The binder covered a surface of a winged helix family transcriptional regulator from an unclassified Mesorhizobium that comprised a helix rich in basic residues, the strands beside it and flanking loops bearing tryptophans.

Target sequence: MMDERDLIARLRADNATLREQVRQLEETLAPSSTAVPDDWGLTTKERRVYACLASRREATRAAIRQALHSDWHSDPPTENAVHVYISKLRKKLTPFGIAIVTVWAEGYRLHERRRTNPEQLPG

The starting design was a 92-residue minibinder that met this surface with its second and third helices and the intervening loop.

Starting sequence: RSEIFERILRRLAAAESEDEEAWIMNEAGWIMAEVALPEALRELGKDPSLSLDEVLADDDEAENARILTDVGYIYDPLEGAMQEAYRALRRQ

Folding the sequences together gives this model.
């Protein structure tokens, strides 16, 4: 039997999850709300994955798969296919100083090249 | 172990910060994927010289999902093997 504190905590967690799902669906339904430069050469699906990564500190593989779902009329590929999109993004984003770091057993996060001194970084 | 794996591991062993490790692993991730792709394409009966963008045609979502799933199954163990090798190097 669950007490009221446990129920409230569970409902708050579910609410946070649902809010994130709604936000992500709204982002995919309104493309280009995330400022992704055209010269990055990202496909529509790659833009969805990038937006998922950019909108949070850390994106699970399930969240990334869900972001891809909006661009698929049928079932999207399995979660292991997320690695393929991550590899495509890694290659395309590296020239712009953006890396994707694997977070063990959880997912991925964006990483920008660390600055040692802002005045020393050109352009 | 391939020459590519050894080069990546030497760079990881020389890394001086978590920032450097992040960048080396990021590059390793997409390089490993490109090495694995021809084998995945052969298993799918596709031309192994094609790029991933050439194989993933936007007009056949079911075929693209199958391709991505199969390529992902090949990529996943490679990432695990790289990390195991890296841990072994750190114990030396």
């Amino acid at each position: 039997m669950m007490d009221e504190r446990d129920l409230i905590a569970r409902l708050r967690a579910d609410n946070a999850t649902l809010r994130e799902q709604v936000r992500q669906l709204e982002e995919t339904l309104a493309p280009s709300s995330t400022a992704v430069p055209d010269d990055w050469g990202l496909t529509t699906k790659e833009r969805r994955v990038y937006a998922c990564l950019a909108s949070r500190r850390e994106a699970t593989r399930a969240a990334i798969r869900q972001a891809l779902h909006s661009d698929w009329h049928s079932d999207p590929p399995t979660e292991n296919a997320v690695h393929v999109y991550i590899s495509k993004l890694r290659k395309k984003l590296t020239p712009f100083g953006i890396a994707i770091v694997t977070v063990w057993a959880e997912g991925y996060r964006l990483h920008e090249r660390r600055r040692t001194n802002p005045e020393q970084l050109p352009g | 172990r391939s020459e590519i794996f050894e080069r990546i591991l030497r760079r990881l062993a020389a890394a001086e910060s978590e920032d450097e490790e992040a960048w080396i692993m990021n590059e390793a991730g997409w390089i490993m994927a490109e090495v694995a792709l021809p084998e995945a394409l052969r298993e799918l009966g596709k031309d192994p010289s094609l790029s991933l963008d050439e194989v993933l045609a936007d007009d056949d979502e079911a075929e693209n999902a199958r391709i991505l799933t199969d390529v992902g199954y090949i990529y996943d163990p490679l990432e695990g093997a790289m990390q195991e090798a890296y841990r072994a190097l750190r114990r030396q």

Binding was never measured, and all structures and outcomes described here were computed predictions. Each mutant was made from, and compared with, the best design at that point, termed the parent. Mutations always refer to the binder.

Leu52Gly + Leu68Phe + Asp76Leu altered a loop leucine touching target Val84 and Lys88, a helix 3 leucine lying against target Trp72, Pro77, Val84 and Tyr85, and an aspartate hydrogen-bonded to target His83. This variant behaved in the prediction as a severely compromised binder. It could not be placed reliably, perhaps because glycine removed a nonpolar contact, phenylalanine crowded its site and leucine could not replace the hydrogen bond.

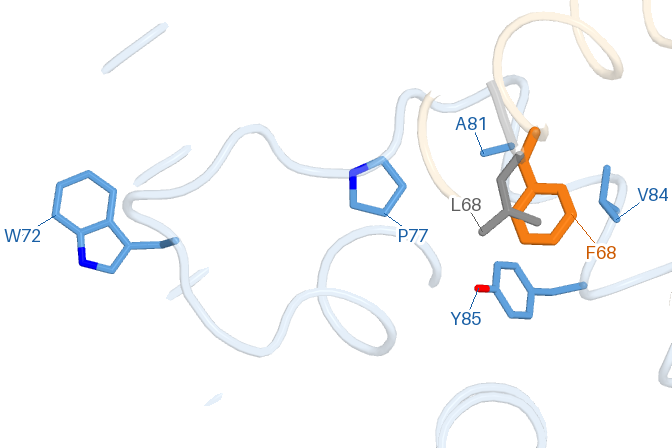
Leu68Phe is shown near target Trp72, Pro77, Val84 and Tyr85, with the old side chain gray, the new one orange and target residues blue. In every panel, a dashed line is a polar contact in that particular model; some don't hold up in repeat predictions, and the text doesn't count them.

Gly29Asp + Leu68Met + Asp76Pro changed a helix 2 glycine that grazed target Ser87 and Arg90, along with the same two helix 3 residues. With these mutations, the model suggested, the binder may well bind less avidly. The binder shifted: Asp29 formed a salt bridge with target Arg90, but Met68 reached only target Val84, and Pro76 made no lasting contact. The helix 3 losses possibly outweighed the new charge pair.

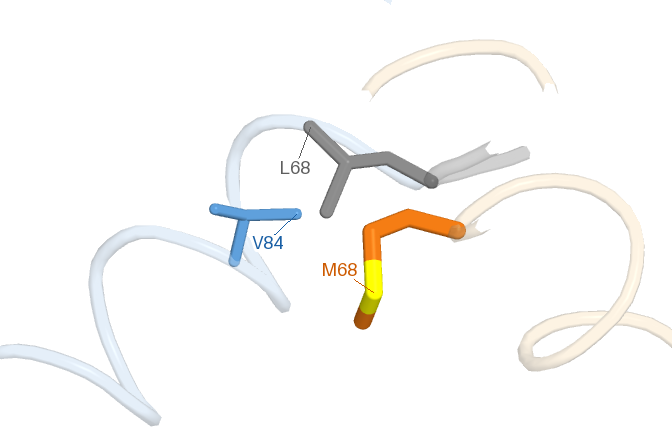
Leu68Met is shown beside target Val84, with the old binder laid onto the new pose.

Trp23Phe + Trp30Gln replaced two helix 2 tryptophans, the first lying across target Thr94, Gly97, Ile98, Ala99, His111 and Arg113, the second against target Arg90 and Lys91. In summary, the prediction was an improvement, and this mutant became the parent. Phe23 kept every partner except His111, Gln30 touched target Lys91, and binder Glu79 gained a salt bridge to target Arg61. A smaller polar residue at position 30 may have suited its charged surroundings, although neither mutation was tested alone.

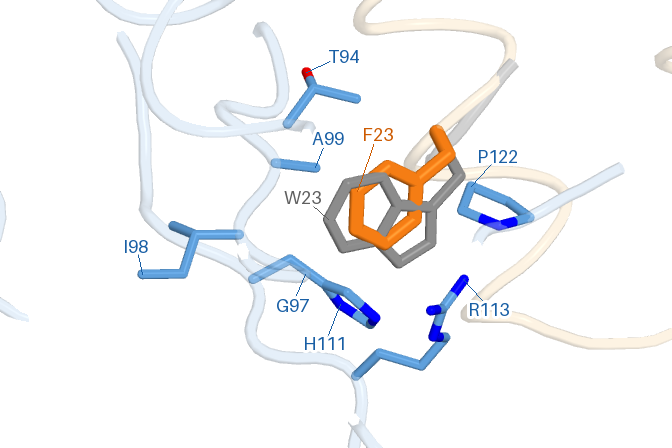
Trp23Phe is shown among target Thr94, Ile98, Ala99, His111 and Arg113.

Phe23Trp + Tyr73Glu restored the larger ring over target Ile98 and Ala99 and replaced a helix 3 tyrosine that brushed target Asn80. The variant was modelled as a binder about equivalent to the parent, which was retained. Trp23 regained target His111, while Glu73 had no stable partner. Either ring therefore appeared acceptable at position 23, hinting that the preceding gain owed more to Gln30.

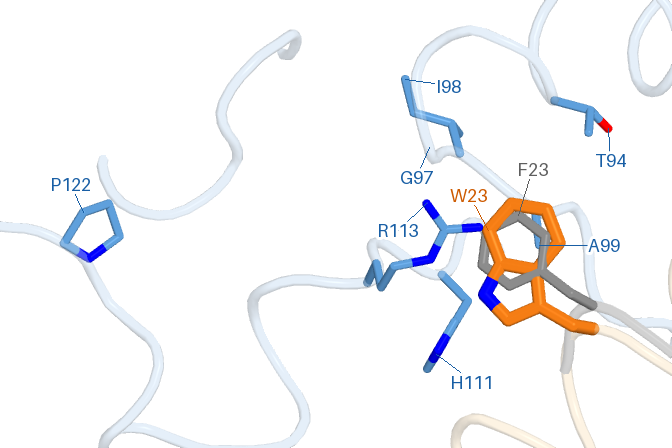
Phe23Trp is shown among target Thr94, Ile98, Ala99, His111 and Arg113.

Phe23Ile + Asn26Gln + Tyr75Ala removed that ring, lengthened a helix 2 asparagine hydrogen-bonded to target Arg90, Thr94 and the Ile100 backbone, and truncated a helix 3 tyrosine resting on target His83. With these mutations, the binder was expected to bind far less avidly. No dependable complex emerged. The asparagine's hydrogen bonds may have required its exact length, but two aromatic rings were lost as well.

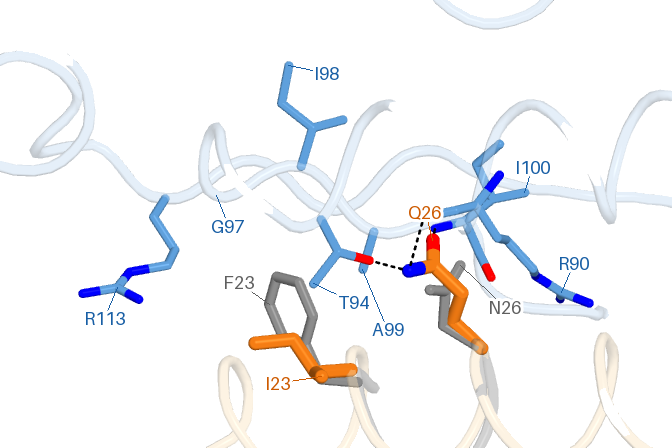
Asn26Gln and Phe23Ile are shown near target Arg90, Thr94, Ala99 and Ile100.

Asn26Tyr + Gly29Tyr + Tyr75Arg put rings at two positions adjoining target Arg90 and a positive charge in place of the tyrosine on target His83. The predicted result was a large setback. The binding mode was uncertain, plausibly reflecting crowding along helix 2 and the loss of the asparagine's hydrogen bonds.

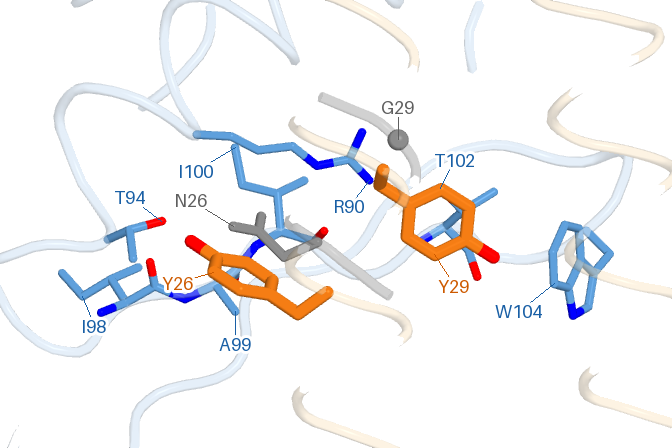
Asn26Tyr and Gly29Tyr are overlaid on the parent's pose near target Arg90, Thr94, Ile100 and Trp104.

Leu52Ile + Tyr75Ala + Glu79Gln altered the loop contact with target Val84 and Lys88, the ring on target His83, and a helix 3 glutamate that paired with target Arg61 and touched Trp104. This variant behaved as a compromised binder in the model. Ile52 kept only Val84, Ala75 lost steady contact, and Gln79 hydrogen-bonded to target Thr102, which apparently did not compensate for the missing ring and salt bridge.

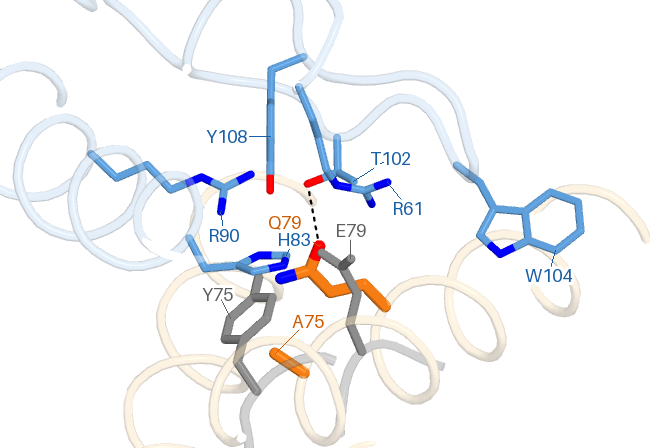
Glu79Gln and Tyr75Ala are shown with target Arg61, His83, Thr102 and Trp104.

Ala22Val + Phe23Tyr + Leu68Val changed an alanine against target His111, the neighbouring ring, and the leucine on target Pro77, Val84 and Tyr85. With this set, the binder was predicted to bind less avidly. Val22 added target Val101, Tyr23 bonded to the backbone of target Gly97 and Arg113 but left Thr94 and Ile98, and Val68 exchanged target Pro77 for Ala81. Poorer nonpolar fit, or valine's low helix propensity, may have been responsible.

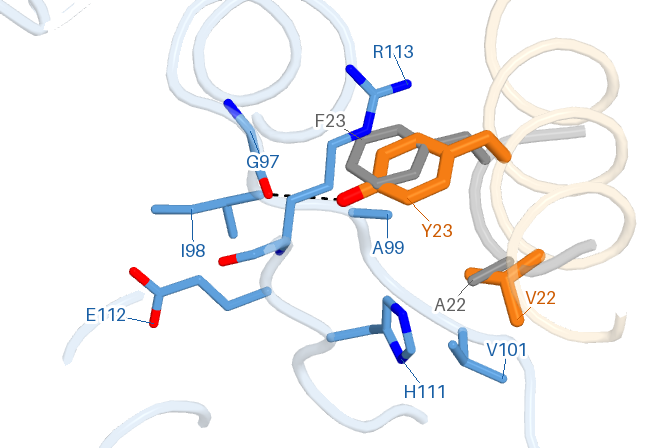
Phe23Tyr and Ala22Val are shown with target Gly97, Val101, His111 and Arg113.

Gln30Asp + Leu56Trp + Thr69Asn replaced the glutamine on target Lys91, a loop leucine on target Tyr85 and Lys88, and a helix 3 threonine skimming target Pro77, Thr78 and Ala81. In sum, the model indicated a setback. Asp30 hydrogen-bonded to target Ser87 and touched Arg90, Trp56 kept the leucine's partners, and Asn69 bonded to target Thr78. These contacts did not explain the decline.

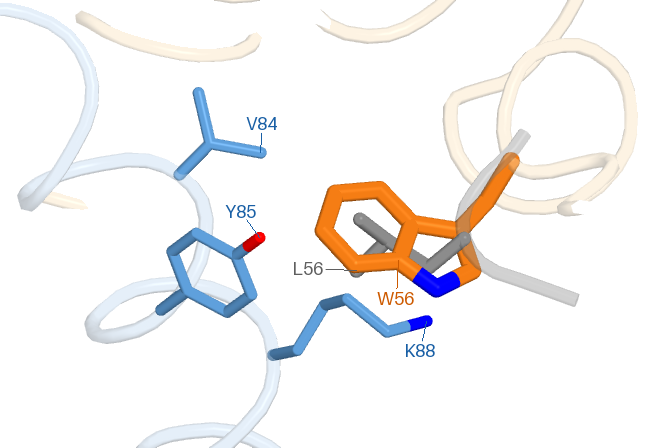
Leu56Trp is shown beside target Val84, Tyr85 and Lys88.

Glu18Asp + Asp19Arg changed two helix 2 acids, the first grazing target His111 and the second hydrogen-bonding to it while touching target Arg113. The variant was predicted to be a severely compromised binder. Its position on the target was unresolved, and repulsion between binder Arg19 and target Arg113 was one plausible cause.

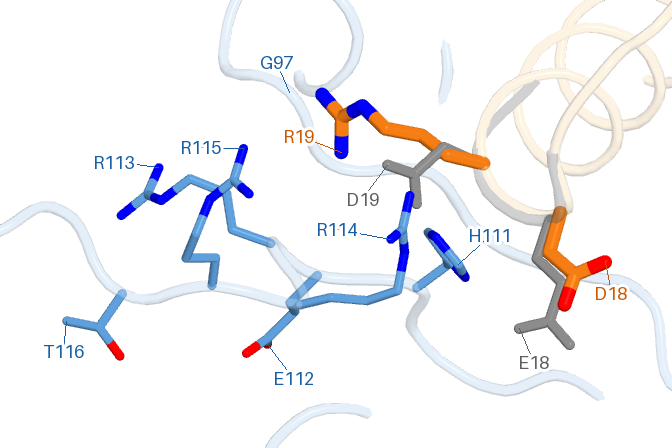
Asp19Arg and Glu18Asp are shown near target His111, Arg113, Arg114 and Arg115.

Phe23Ile + Asn26Gln + Asp53Ser revisited the two helix 2 residues over target Ala99 and removed a loop aspartate that paired with target Lys88 but lay near target Glu46. With these mutations, much weaker binding was predicted. The model again found no reliable arrangement for Ile23 with Gln26, this time with binder Tyr75 intact, which implicated the shared pair without separating its members.

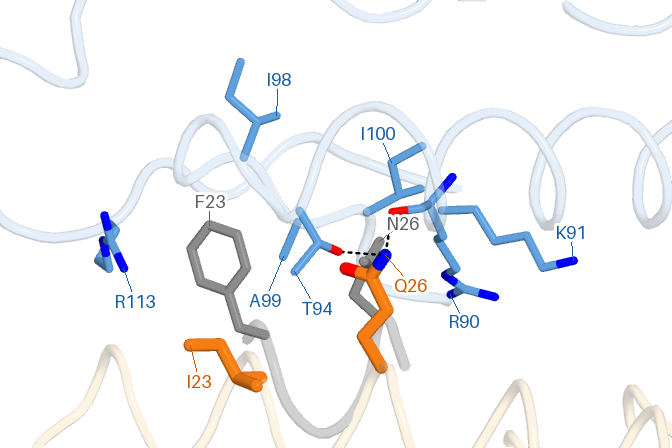
Asn26Gln and Phe23Ile are shown with target Arg90, Lys91, Thr94 and Ile100.

Phe23Trp + Ala28Leu + Tyr73Glu changed the ring over target Ala99, a helix 2 alanine with no steady partner, and the tyrosine brushing target Asn80. The computed result was a large improvement, and this mutant became the parent. Leu28 reached target Trp104, Trp23 regained target His111, and Glu73 remained peripheral, while binder Gln30 gained a hydrogen bond to target Ser87. Because the other two mutations had together been neutral, the gain in this background was attributable to Leu28, probably through burial of the target's indole ring.

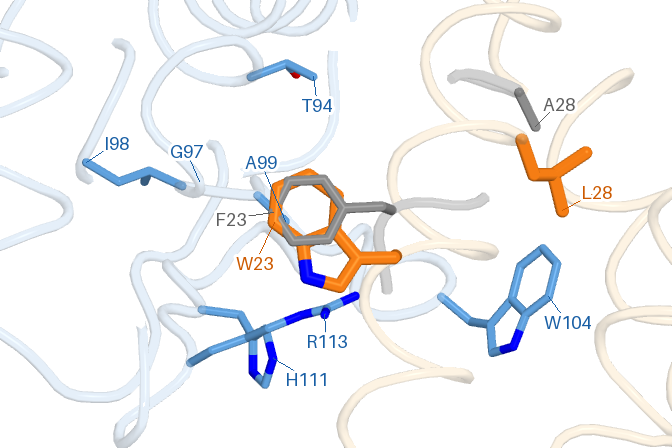
Phe23Trp and Ala28Leu are shown with target Ala99, Trp104, His111 and Arg113.

Tyr75Arg + Asp76Gln + Glu79Gln replaced the ring on target His83, an aspartate now bonded to target Arg61 and Asn80, and a glutamate contacting target Trp104 and the Ala105 backbone. This variant behaved in the model as a greatly compromised binder. It had no trustworthy placement, possibly because a more positive helix 3 was ill suited to the region around target Arg61.

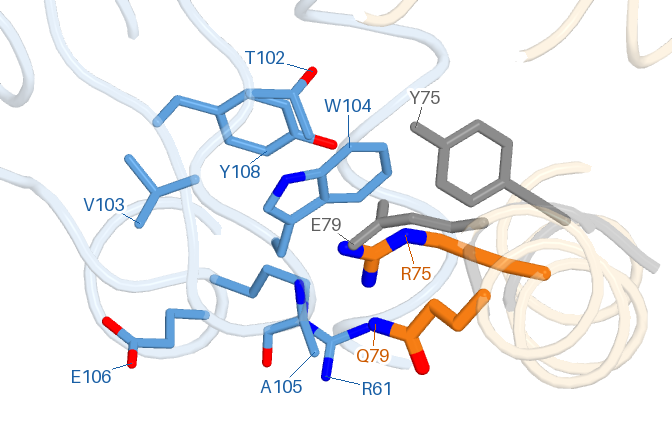
Tyr75Arg and Glu79Gln are overlaid on the parent's pose near target Arg61, Trp104 and Ala105.

Ala65Asp + Tyr75Ala charged a helix 3 alanine lightly touching target Trp72, Asp75 and Pro77, and removed the ring on target His83. With both, the binder was expected to bind much less avidly. Neither new residue held a contact, and binder Glu61 lost its hydrogen bonds to the backbone of target His73 and Ser74. Repulsion from target Asp75 may have compounded the loss of the ring.

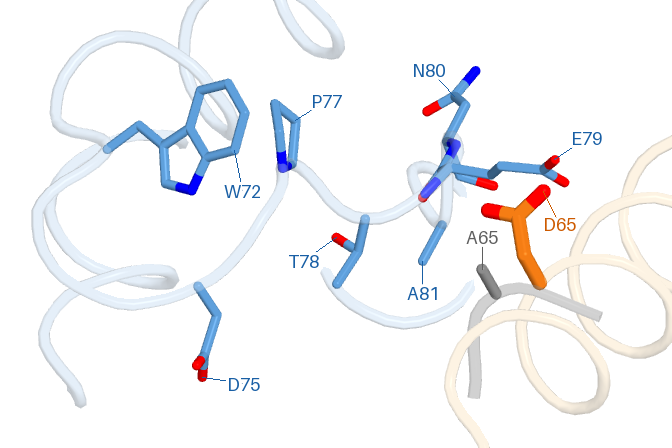
Ala65Asp is shown near target Trp72, Asp75 and Pro77.

Tyr75Ala + Tyr86Leu replaced the helix 3 tyrosines lying on target His83 and Trp104, respectively. Overall, a large setback was predicted. Both smaller residues still touched those partners, but binder Glu61 lost contacts with target Trp72, His73 and Ser74. The rings may have helped to seat the whole helix, although the local contacts did not establish this.

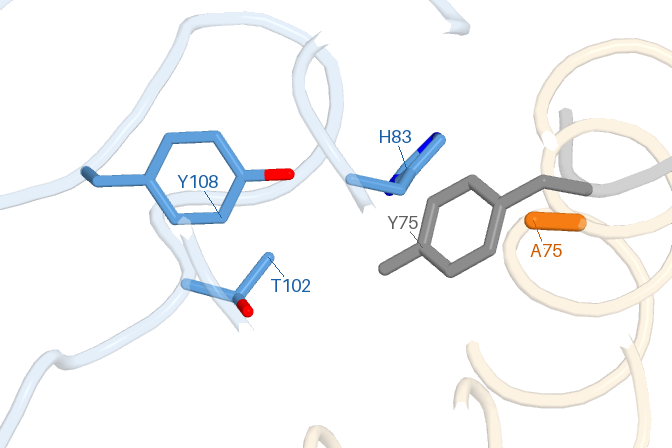
Tyr75Ala is shown with target His83, Thr102 and Tyr108.

Asn26Arg + Gln30Glu put charges in place of two amides, one hydrogen-bonded to target Arg90 and the Ile100 backbone, the other to target Ser87. The variant was modelled as a badly compromised binder. No convincing complex formed, perhaps because arginine was too long for the backbone bond and was repelled by target Arg90.

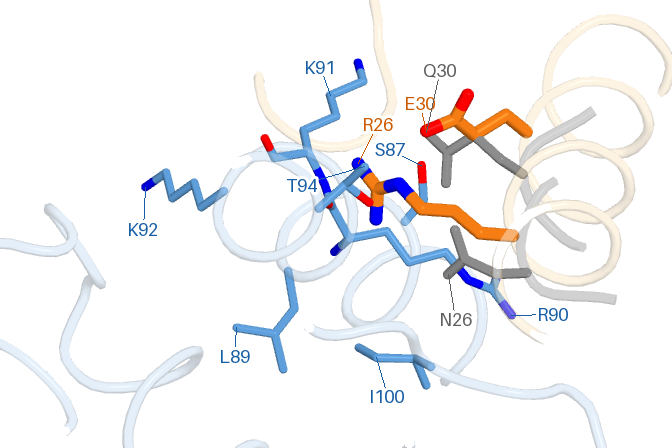
Asn26Arg and Gln30Glu are overlaid on the parent's pose near target Ser87, Arg90, Lys91 and Ile100.

Ala33Gln + Asp53Trp + Glu61Tyr enlarged a helix 2 alanine grazing target His83 and Ser87, the aspartate paired with target Lys88, and the helix 3 glutamate holding target Trp72, His73 and Ser74. With these mutations, far less avid binding was predicted. The binder could not be positioned with confidence, consistent with bulky rings displacing two polar anchors.

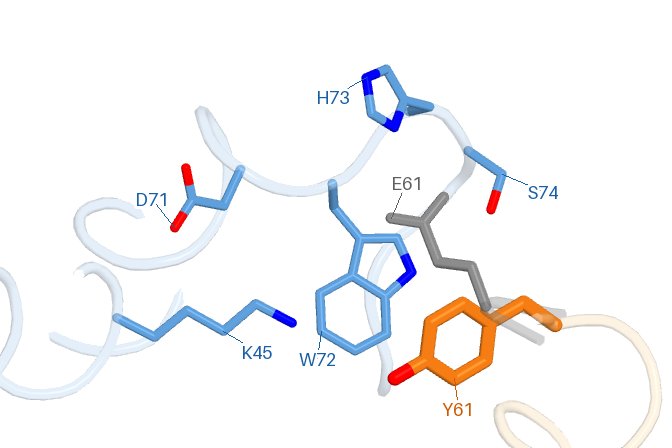
Glu61Tyr is overlaid on the parent's pose near target Trp72, His73 and Ser74.

Gln30Glu + Glu73Tyr + Tyr86Phe altered the glutamine on target Ser87 and Arg90, the glutamate near target Asn80, and the tyrosine on target Trp104. The prediction amounted to a setback. Glu30 traded its partners for a salt bridge with target Lys91, Tyr73 leaned on Asn80 while binder Gly72 and Asp76 lost contacts there, and Phe86 only brushed Trp104. Several small losses probably outweighed the new contacts.

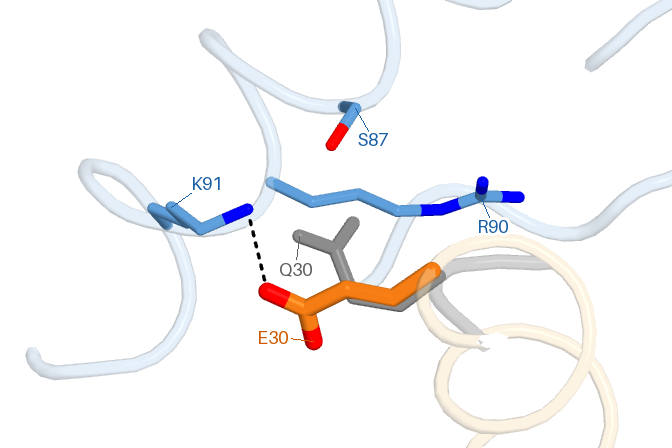
Gln30Glu is shown with target Ser87, Arg90 and Lys91.

Leu28Pro + Glu61Lys replaced the leucine on target Trp104 and reversed the charge of the glutamate bonded to target His73 and Ser74. This variant behaved in the prediction as a severely compromised binder. No reliable binding mode remained. Proline probably disturbed helix 2, and lysine could not accept hydrogen bonds as a carboxylate does.

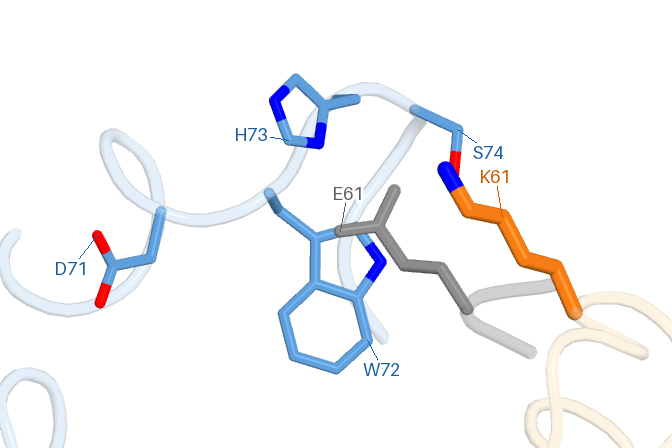
Glu61Lys is overlaid on the parent's pose near target Asp71, Trp72, His73 and Ser74.

The best design overall was the Phe23Trp + Ala28Leu + Tyr73Glu mutant, which inherited Gln30 and thus differed from the start by Ala28Leu + Trp30Gln + Tyr73Glu. It ranked far above the starting design, and its interface was predicted with confidence.

Final sequence: RSEIFERILRRLAAAESEDEEAWIMNELGQIMAEVALPEALRELGKDPSLSLDEVLADDDEAENARILTDVGEIYDPLEGAMQEAYRALRRQ

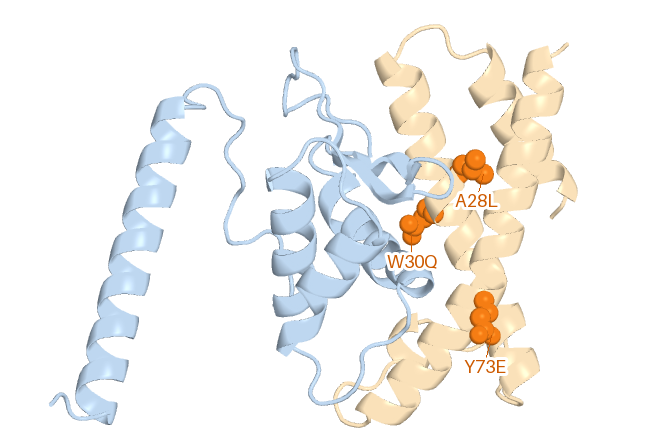
The final complex is shown with the target pale blue, the binder pale orange and side chains that differ from the start as orange spheres.

Taken together, the predictions favored a binder that surrounded target Trp104 with nonpolar side chains, with Leu28 joining Met25, Met82 and Tyr86. Elsewhere on helix 2, they favored aspartate at 19 beside target His111, tryptophan or phenylalanine at 23, asparagine at 26 for target Arg90 and the Ile100 backbone, and neutral glutamine at 30. In the loop and helix 3, they preferred leucines at 52 and 68 against target Val84, tyrosine at 75 on target His83, and acids at 53, 61, 76 and 79 for target Lys88, Ser74, Arg61 and the Ala105 backbone, respectively. Binder position 73 appeared tolerant.

Most of these preferences rested on combined mutations, and Leu28 had the most direct support. With that reservation, the predictions argued against replacing binder Asn26 or Tyr75, losing the ring at 23, placing acids at 30 or 65, neutralizing or reversing the interface acids, and introducing proline into either contacting helix.